Mutations in an antibody Fv directed at penicillin-binding protein 1C

The target is penicillin-binding protein 1C from Enterobacteriaceae.

Target sequence: MPAASDHCPPLQGNDAAPLMLSGVRDGAVIRQLPGQENVTLPVSTTGGKGRRWWFLNGEPVNGENNRLSLLLNIAGRYQLVVMDESGLVAAVNFELIR

Starting Fv, with each chain numbered sequentially: VH: QVQLQESGPGLVKPSQTLSLTCSFSGFSLSTGNIMVGWIRQPSGKGLEWLAYIFWDFPDLYNPSLKSRLTISKDTSKNQVSLKITSVTAADTAVYFCARSGVLNIGYWGQGTLVTVSS VL: DIQMTQSTSSLSASVGDRVTITCRASQRIDKFVAWYQQKPGKAVKLLIYYTSTLQSGVPSRFSGSGSGTDYTLTISSLQQEDFATYFCQQSRILPWTFGQGTKLEIK

This is the structural model for those sequences.
């Protein structure tokens, strides 16, 4: 009998492991506290394959591997998008208010 | 102030290699997160994505055409080039250079017509 | 690959009409759709992305909606300059794919 714990099949690419954003929920409303010049929002991904490319309101932003620390100083609506090496995409919309 | 301009041969004979160059301004590929690439449109038909290139990432190709496509960049000249080998009449199209985000293709060149004809 | 189908290839309308253009994906694309306007001799213009986000500089008479596999572009009161060809595009997964286009013609 094969040892079940030693022969797990590899995860399939992005078709089998959905790319997910963590650290902010779609539809989140984040309050900037009085006197706070910047809001720092740490986000990460789970699932997906390989490197990530990150975009905030359509503009590229630099993340590190599966993590990104957003610095936000302008109230308004934001869309965060991430793509993996297979071209699978995840996105969240959120808002920063005073 | 983002601008993209295509340059191509106009006319190419069947079986030859089609070479296109996109010259752009208002941004640089060296920032590492910019996608630039090519979309084509055969006459009276829809748009077909061909390839994108990043600064430090393997080139992305449409799988249906990958065996005939090569995308390359010259970051010092702000240029991206595309080669299509073994062309046929089916490769006759307007070729657009574009700068893209993940959700949208926000900046397009005016396109250059390439005709494949004997 | 995800196929995008615009079942109407040509549509005739008059200035002032409300026009709706539809697009269907072969599988769920989770609102990852963009719409483009193309006129002869001009660069392709992005109108809407992520189903309903209006691109800067695009008139508010343009709007988008949909979910799952079915998406629409609406022009609420057609203007003379809106006669063009319109394409949908999915951005859910590579390769990015486009609908065949809907040509909007003056009646």
């Amino acid at each position: 009998m094969p040892a079940a714990s030693d022969h797990c099949p590899p995860l399939q690419g992005n078709d089998a492991a959905p790319l997910m954003l963590s650290g902010v929920r779609d539809g989140a409303v984040i309050r900037q506290l009085p006197g706070q010049e910047n809001v720092t929002l740490p986000v990460s991904t789970t699932g997906g394959k390989g490197r990530r490319w990150w975009f905030l309101n359509g503009e590229p932003v630099n993340g590190e591997n599966n993590r990104l620390s957003l610095l936000l100083n302008i109230a308004g609506r934001y869309q965060l998008v991430v793509m993996d090496e297979s071209g699978l995409v995840a996105a969240v919309n959120f808002e920063l208010i005073r | 102030q983002v601008q993209l301009q295509e340059s191509g041969p106009g006319l190419v004979k069947p079986s030859q290699t089609l070479s296109l160059t996109c010259s752009f301004s208002g941004f640089s590929l060296s920032t590492g997160n910019i996608m630039v690439g090519w979309i084509r449109q055969p006459s009276g038909k829809g748009l077909e994505w061909l390839a994108y290139i990043f600064w430090d990432f393997p080139d992305l190709y449409n799988p249906s055409l990958k065996s005939r496509l090569t995308i390359s960049k010259d970051t010092s000249k702000n240029q991206v080039s595309l080669k299509i080998t073994s062309v046929t009449a089916a490769d006759t199209a307007v070729y657009f250079c574009a700068r893209s985000g993940v959700l949208n293709i926000g900046y397009w060149g005016q396109g250059t017509l390439v005709t494949v004809s004997s | 690959d995800i196929q995008m189908t615009q079942s109407t290839s040509s549509l005739s309308a008059s200035v002032g009409d409300r026009v709706t253009i539809t697009c269907r994906a072969s599988q769920r694309i989770d609102k990852f759709v963009a719409w483009y306007q193309q006129k002869p001799g001009k660069a392709v213009k992005l109108l809407i992305y992520y189903t309903s986000t209006l691109q800067s500089g695009v008139p508010s008479r343009f709007s988008g909606s949909g979910s799952g596999t079915d998406y629409t572009l609406t022009i609420s009161s057609l203007q003379q300059e809106d006669f063009a060809t319109y394409f949908c595009q999915q951005s859910r997964i590579l390769p990015w794919t486009f609908g065949q286009g809907t040509k909007l013609e003056i009646k």

Every structure and every effect on binding described here comes from a computational prediction, and none has been measured.

1. The light-chain mutant L94Y, in CDR-L3, is predicted to bind far worse than the starting Fv, which remains the working design. Light-chain Leu94 rests against target Gly87, whereas with tyrosine the antibody cannot be placed reliably. A glycine lets its neighbors come close to the backbone, and a large, rigid ring may not fit at such short range.

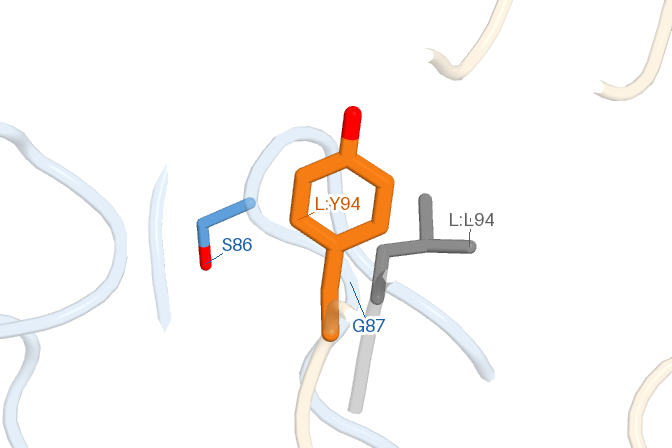
Light-chain L94Y is shown with the old side chain in gray, the new one in orange and target Ser86 and Gly87 in blue. These views use one predicted model apiece and draw its polar contacts as dashes; the discussion ignores those that don't recur across predictions.

2. Heavy-chain G101F, in CDR-H3, combined with light-chain L94Y scores far below the working design. Heavy-chain Gly101 only grazes target Phe55, and the mutant yields no dependable structure to show whether an added ring could stack there. Since L94Y is very costly by itself, the result says little about G101F.

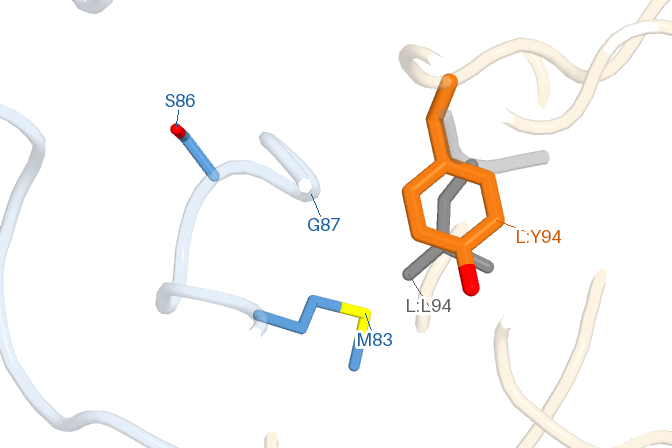
Light-chain L94Y is shown with target Met83, Ser86 and Gly87.

3. The light-chain mutation R92Y, in CDR-L3, is disfavored by the calculation. Light-chain Arg92 hydrogen-bonds to the backbone of target Val89, a strand residue, through both its main chain and its side chain. Tyrosine could in principle keep the main-chain bond, but it lacks arginine's flexible reach and guanidinium donors. This may explain the loss, although the mutant's binding mode is too uncertain to confirm it.

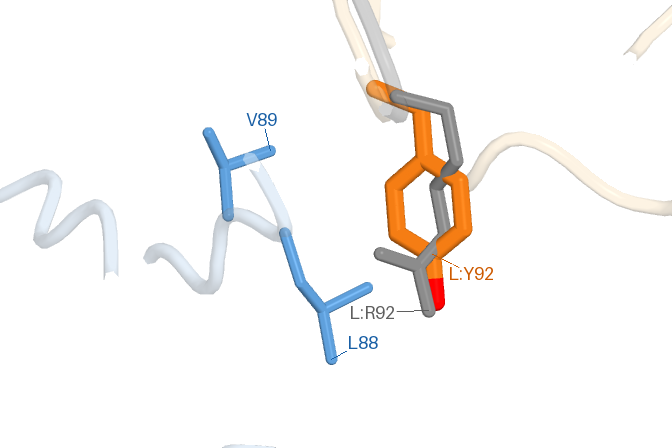
Light-chain R92Y appears beside target Leu88 and Val89.

4. A mutant with heavy-chain T31Q and N33Y in CDR-H1 and light-chain I93V in CDR-L3 is predicted to bind much worse. In the working design, heavy-chain Asn33 lies against target Pro60 and hydrogen-bonds to target Asn62 and the Val61 backbone. Light-chain Ile93 meets target Leu88, while heavy-chain Thr31 has no lasting partner. Losing the asparagine's bonds and shortening the isoleucine could each contribute, but no trustworthy complex emerges and the mutations cannot be separated.

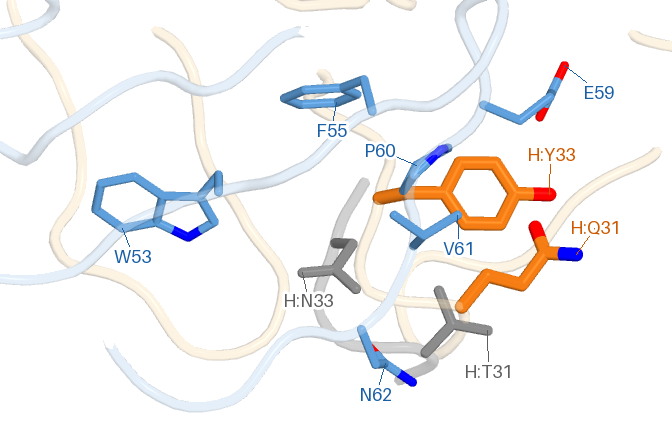
Heavy-chain N33Y and T31Q are overlaid on the earlier design's pose, with target Trp53, Phe55 and Glu59 to Asn62.

5. Heavy-chain F54R and F57Y, both in CDR-H2, together with light-chain L94I score below the working design. Both new heavy-chain residues keep contact with target Trp53. Arg54 adds a hydrogen bond to the backbone of target Glu85, and Tyr57 leans on target Arg51 in place of Glu85. Light-chain Ile94 only brushes target Gln12, Ser86 and Gly87, loosening the contact that leucine makes with the glycine. The antibody shifts, and light-chain Tyr50 gains a bond to the backbone of target Ala91. The added hydrogen bonds apparently do not make up for the altered packing.

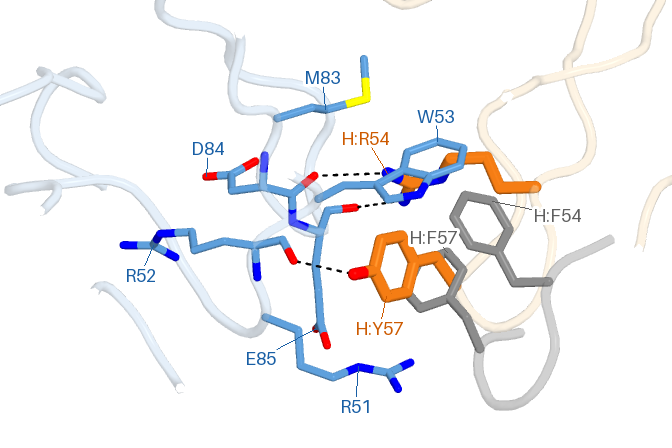
Heavy-chain F57Y and F54R are drawn with target Arg51 to Trp53 and Met83 to Glu85.

6. The combination of heavy-chain F54I and L103G with light-chain Y50E is strongly disfavored. Heavy-chain Phe54 normally contacts target Trp53, and heavy-chain Leu103, in CDR-H3, covers target Val81. Light-chain Tyr50, in CDR-L2, skims target Gln79, Ala91 and Asn93. The mutant has no well-defined placement, plausibly because so much nonpolar surface is removed at once.

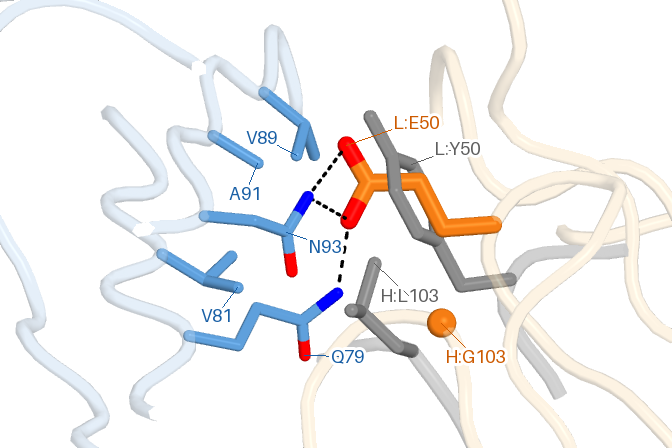
Light-chain Y50E and heavy-chain L103G are shown with target Gln79, Val81, Val89, Ala91 and Asn93.

7. The heavy-chain mutant R99I, in CDR-H3, is predicted to bind better and becomes the working design. Heavy-chain Arg99 forms a salt bridge with target Glu59, while isoleucine makes no persistent contact with the target. Elsewhere, light-chain Arg92 settles against target Leu88, and heavy-chain Val102 loses touch with target Val89. These contacts do not readily explain the gain. Perhaps the salt bridge fails to repay the cost of desolvating arginine, or isoleucine better supports the loop.

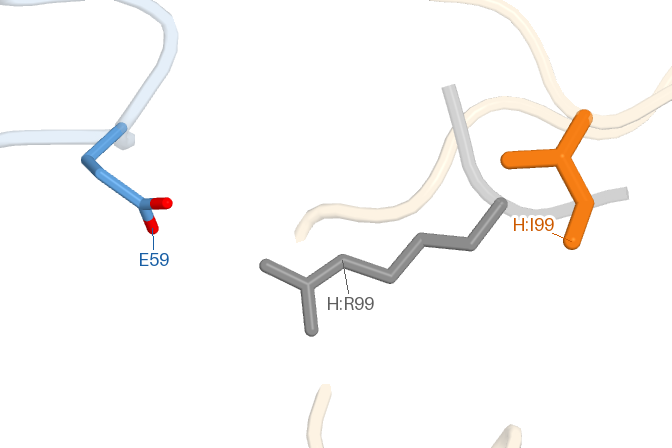
Heavy-chain R99I is shown with target Glu59.

8. Heavy-chain D56N, in CDR-H2, paired with light-chain F32L, in CDR-L1, scores above the working design, and both mutations are carried forward. Heavy-chain residue 56 exchanges a salt bridge with target Arg51 for a backbone hydrogen bond to target Trp53. Light-chain Phe32 spans target Val89, Ala90 and Ala91, whereas leucine touches only Val89. Meanwhile, heavy-chain Val102 regains target Val89 and heavy-chain Leu103 extends to target Gln79 and Ala91, although light-chain Arg92 leaves target Leu88. The smaller leucine may give CDR-H3 room to approach the strands, but neither mutation is tested alone.

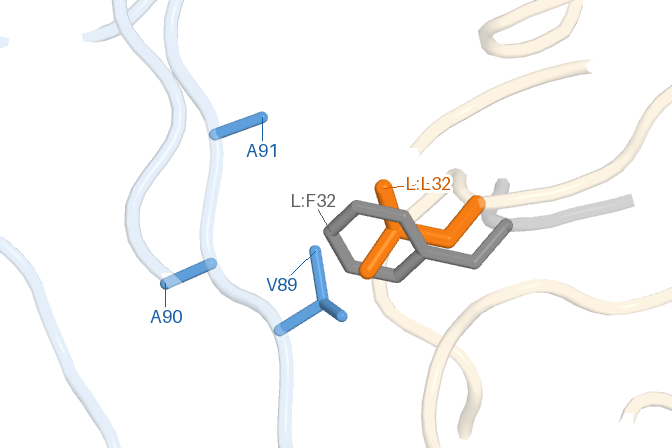
Light-chain F32L appears with target Val89, Ala90 and Ala91.

9. With heavy-chain N33D and light-chain R92Q, the antibody is predicted to bind far worse. Heavy-chain Asp33 retains the asparagine's contact with target Pro60 but brings a negative charge close to target Glu59. Light-chain Gln92 keeps the hydrogen bonds to target Val89, yet lacks the one that arginine now makes to the backbone of target Leu19. In the heavy chain, Phe54 and Leu60 replace Phe57 against target Met83, and Asn56 loses its bond to target Trp53. Charge repulsion and glutamine's shorter reach are both plausible causes.

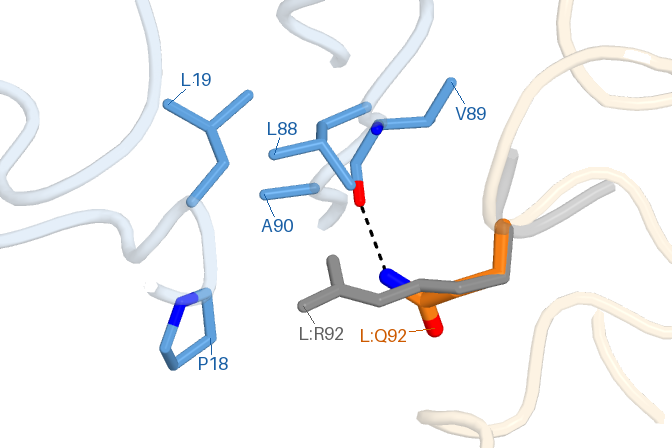
Light-chain R92Q is drawn with target Pro18, Leu19, Leu88, Val89 and Ala90.

10. Heavy-chain L103F with the light-chain CDR-L3 mutations S91K and R92E scores far below the working design. Heavy-chain Leu103 fits against target Gln79, Val81 and Ala91, and light-chain Ser91 lies just within reach of target Val89, so larger residues may crowd either site. Glutamate also cannot donate the side-chain hydrogen bonds that light-chain Arg92 offers to target Leu19 and Val89. These explanations are tentative because the mutant's orientation on the target is unresolved.

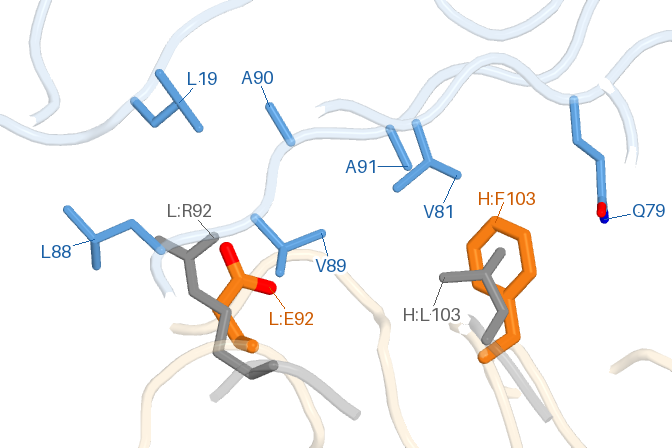
Light-chain R92E and heavy-chain L103F are shown with target Leu19, Gln79, Val81 and Leu88 to Ala91.

11. The light-chain mutant carrying the reversion L32F along with R92E is heavily disfavored by the calculation. Light-chain Leu32 and Arg92 both engage target Val89, and replacing them leaves no reliable model of the complex. Phenylalanine at position 32 is accommodated in the starting Fv, so suspicion falls mainly on the glutamate, whose carboxylate is a poor partner for backbone carbonyls. Its effect is not isolated, however.

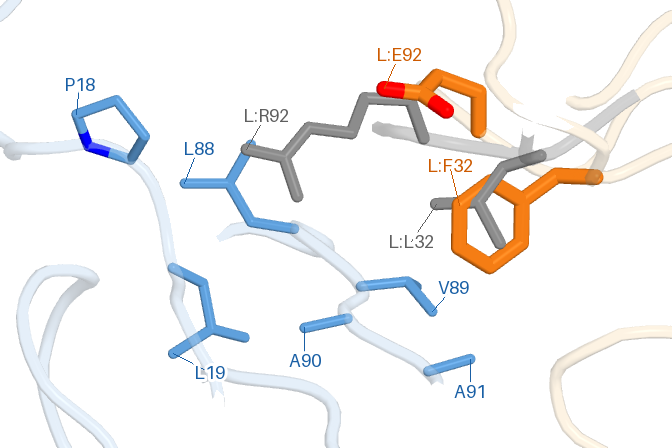
Light-chain R92E and L32F appear with target Pro18, Leu19 and Leu88 to Ala91.

12. Light-chain D30N, in CDR-L1, with light-chain I93L and W96F, in CDR-L3, is favored by the calculation, and all three enter the working design. Light-chain Phe96 reaches target Val89, whereas tryptophan has no stable target contact. Light-chain Leu93 preserves the contact with target Leu88, and light-chain Asn30 lightly meets target Met20, where aspartate has no steady partner. Heavy-chain Leu60 gains target Met83 and light-chain Arg92 returns to target Leu88, while heavy-chain Asn56 gives up its bond to target Trp53. Fuller nonpolar packing on the strands is a likely reason for the gain, which belongs to the mutations jointly.

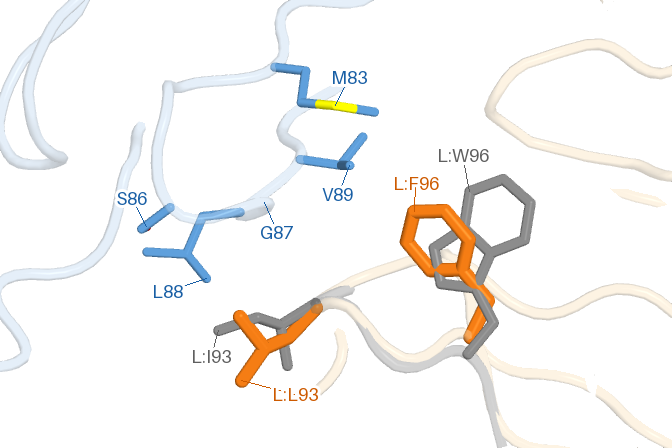
Light-chain I93L and W96F are drawn with target Met83 and Ser86 to Val89.

13. Heavy-chain N33D and light-chain R92Q, now applied to the updated working design, are again predicted to bind far worse. Before mutation, heavy-chain Asn33 contacts target Pro60, and light-chain Arg92 engages target Leu19, Leu88 and Val89. This time the mutant cannot be positioned with any certainty, so the revised light chain does not appear to compensate for the pair.

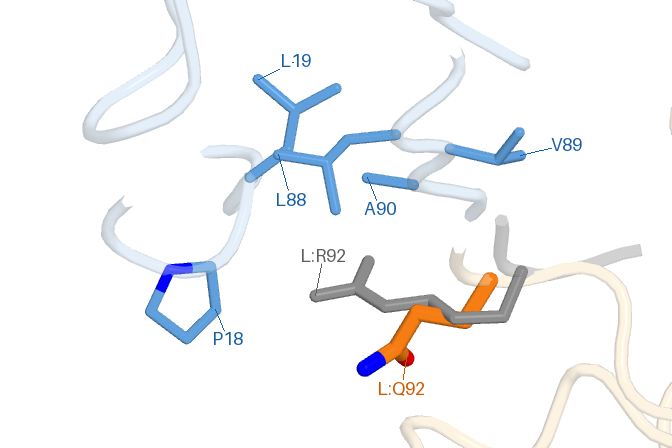
Light-chain R92Q is shown among target Pro18, Leu19, Leu88, Val89 and Ala90.

14. A mutant combining heavy-chain N33D and F57V with light-chain R92Q scores far below the working design. Heavy-chain Asp33 again sits near the like charge of target Glu59. Heavy-chain Phe57 covers target Trp53, Phe55 and Pro60, but valine reaches only Trp53. Light-chain Gln92 retains just the main-chain bond to target Val89. Heavy-chain Asn56 recovers its bond to target Trp53, while heavy-chain Val102 loses target Met83. Contacts thus thin out on both chains, which may account for the size of the loss.

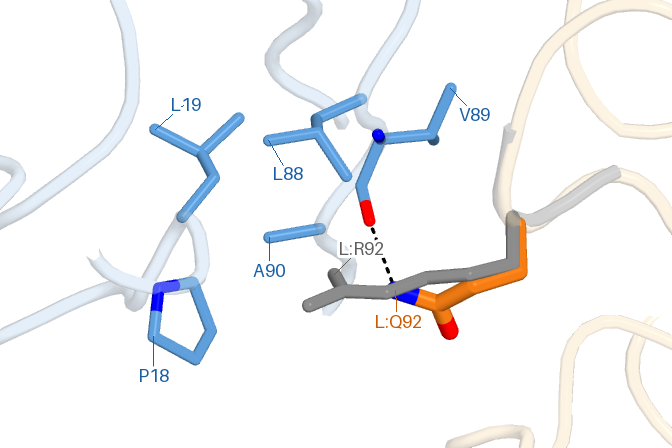
Target Pro18, Leu19 and Leu88 to Ala90 are drawn around light-chain R92Q.

15. The heavy-chain mutation V102L, in CDR-H3, scores about level with the working design and is not adopted. Heavy-chain Val102 sits on a hydrophobic patch formed by target Phe55, Val81, Met83 and Val89. Leucine keeps these partners except Val89. The patch seems to accept either aliphatic residue, with no evident benefit from the extra carbon.

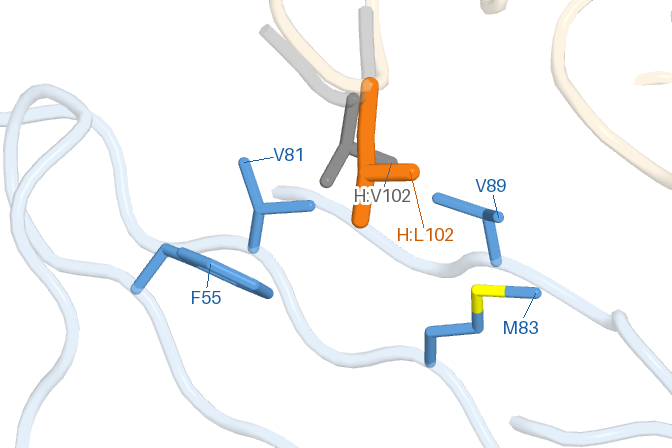
Heavy-chain V102L appears with target Phe55, Val81, Met83 and Val89.

16. Heavy-chain N33D and F57V together are predicted to bind worse. Heavy-chain Asp33 stays on target Pro60, with its charge again close to target Glu59. Heavy-chain Val57 holds target Trp53 and Phe55 but not Pro60, and heavy-chain Val102 loses target Met83. Repulsion and reduced packing may both contribute. The loss is milder than in mutant 14, which differs only by light-chain R92Q, suggesting that the glutamine carries a cost of its own.

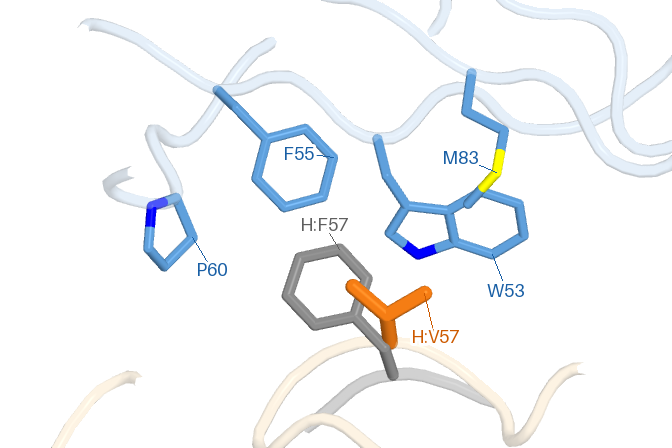
Heavy-chain F57V is shown with target Trp53, Phe55, Pro60 and Met83.

17. Heavy-chain L60G, in CDR-H2, with light-chain T51A, in CDR-L2, and light-chain R92Q is strongly disfavored. Glycine removes the contact of heavy-chain Leu60 with target Met83, while light-chain residue 51 has no regular target partner in either form. Light-chain Gln92 keeps its bonds to target Val89 but loses target Leu19 and Leu88. The heavy-chain loop also rearranges: Phe54 leaves target Pro60, Pro58 leaves target Trp53, and Phe57 trades target Phe55 for Glu85. A flexible glycine may unsettle CDR-H2, although R92Q could explain much of the loss.

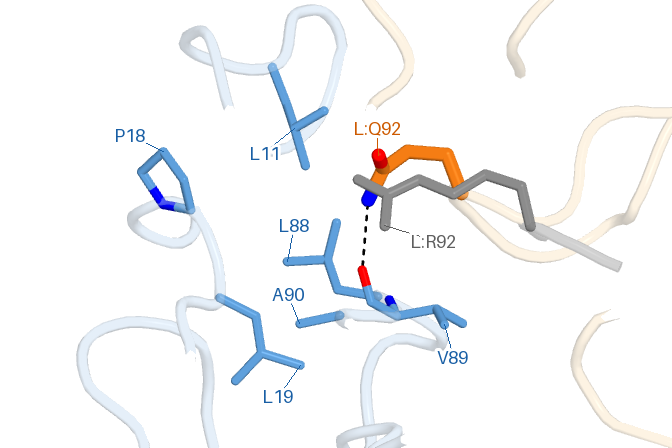
Light-chain R92Q is drawn with target Leu11, Pro18, Leu19 and Leu88 to Ala90.

The best design overall is mutant 12, which carries heavy-chain D56N and R99I and light-chain D30N, F32L, I93L and W96F. It is predicted to bind far better than the starting Fv, and its interface is modelled with confidence.

Final sequence: VH: QVQLQESGPGLVKPSQTLSLTCSFSGFSLSTGNIMVGWIRQPSGKGLEWLAYIFWNFPDLYNPSLKSRLTISKDTSKNQVSLKITSVTAADTAVYFCAISGVLNIGYWGQGTLVTVSS VL: DIQMTQSTSSLSASVGDRVTITCRASQRINKLVAWYQQKPGKAVKLLIYYTSTLQSGVPSRFSGSGSGTDYTLTISSLQQEDFATYFCQQSRLLPFTFGQGTKLEIK

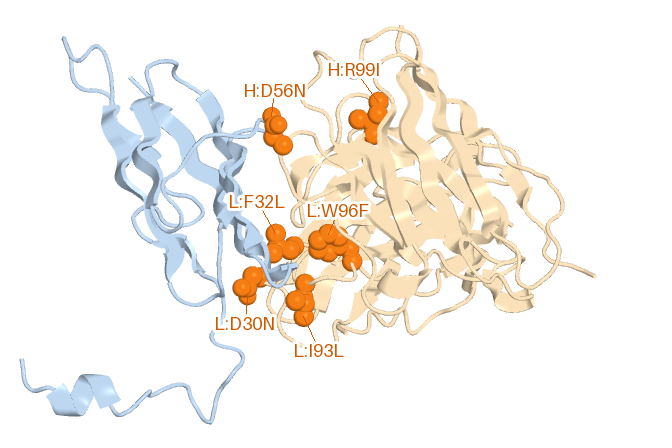
The final complex is shown with the target in pale blue, the antibody in pale orange and the side chains that differ from the start as orange spheres.

The predictions favor a binder that covers the target's strands with nonpolar side chains of fitting size. Heavy-chain Val102 and Leu103 lie over the surface formed by target Phe55, Val81, Met83, Val89 and Ala91, and leucine serves about equally well at position 102. Light-chain Leu32, Leu93 and Phe96, each introduced alongside other mutations, cover target Leu88 and Val89. Heavy-chain Phe54, Phe57, Pro58 and Leu60 supply rings and aliphatic surface to target Trp53, Phe55, Pro60 and Met83.

The best-supported polar contacts are to the target backbone. Light-chain position 92 favors arginine, whose long side chain donates hydrogen bonds to target Leu19 and Val89, and every mutant that replaces it scores lower. Light-chain Leu94 lies against target Gly87 and pairs with its backbone. In the final model, light-chain Tyr50 also bonds to target Asp26 and the Ala91 backbone, and light-chain Lys31 forms a salt bridge with Asp26, although neither is tested alone. The starting salt bridges from heavy-chain positions 56 and 99 appear dispensable, since designs with neutral residues there score higher.

The predictions argue against tyrosine at light-chain position 94 and against giving up light-chain Arg92. On the evidence of combined mutations only, they also disfavor a negative charge at heavy-chain position 33, beside target Glu59, and smaller side chains at heavy-chain positions 54, 57, 60 and 103.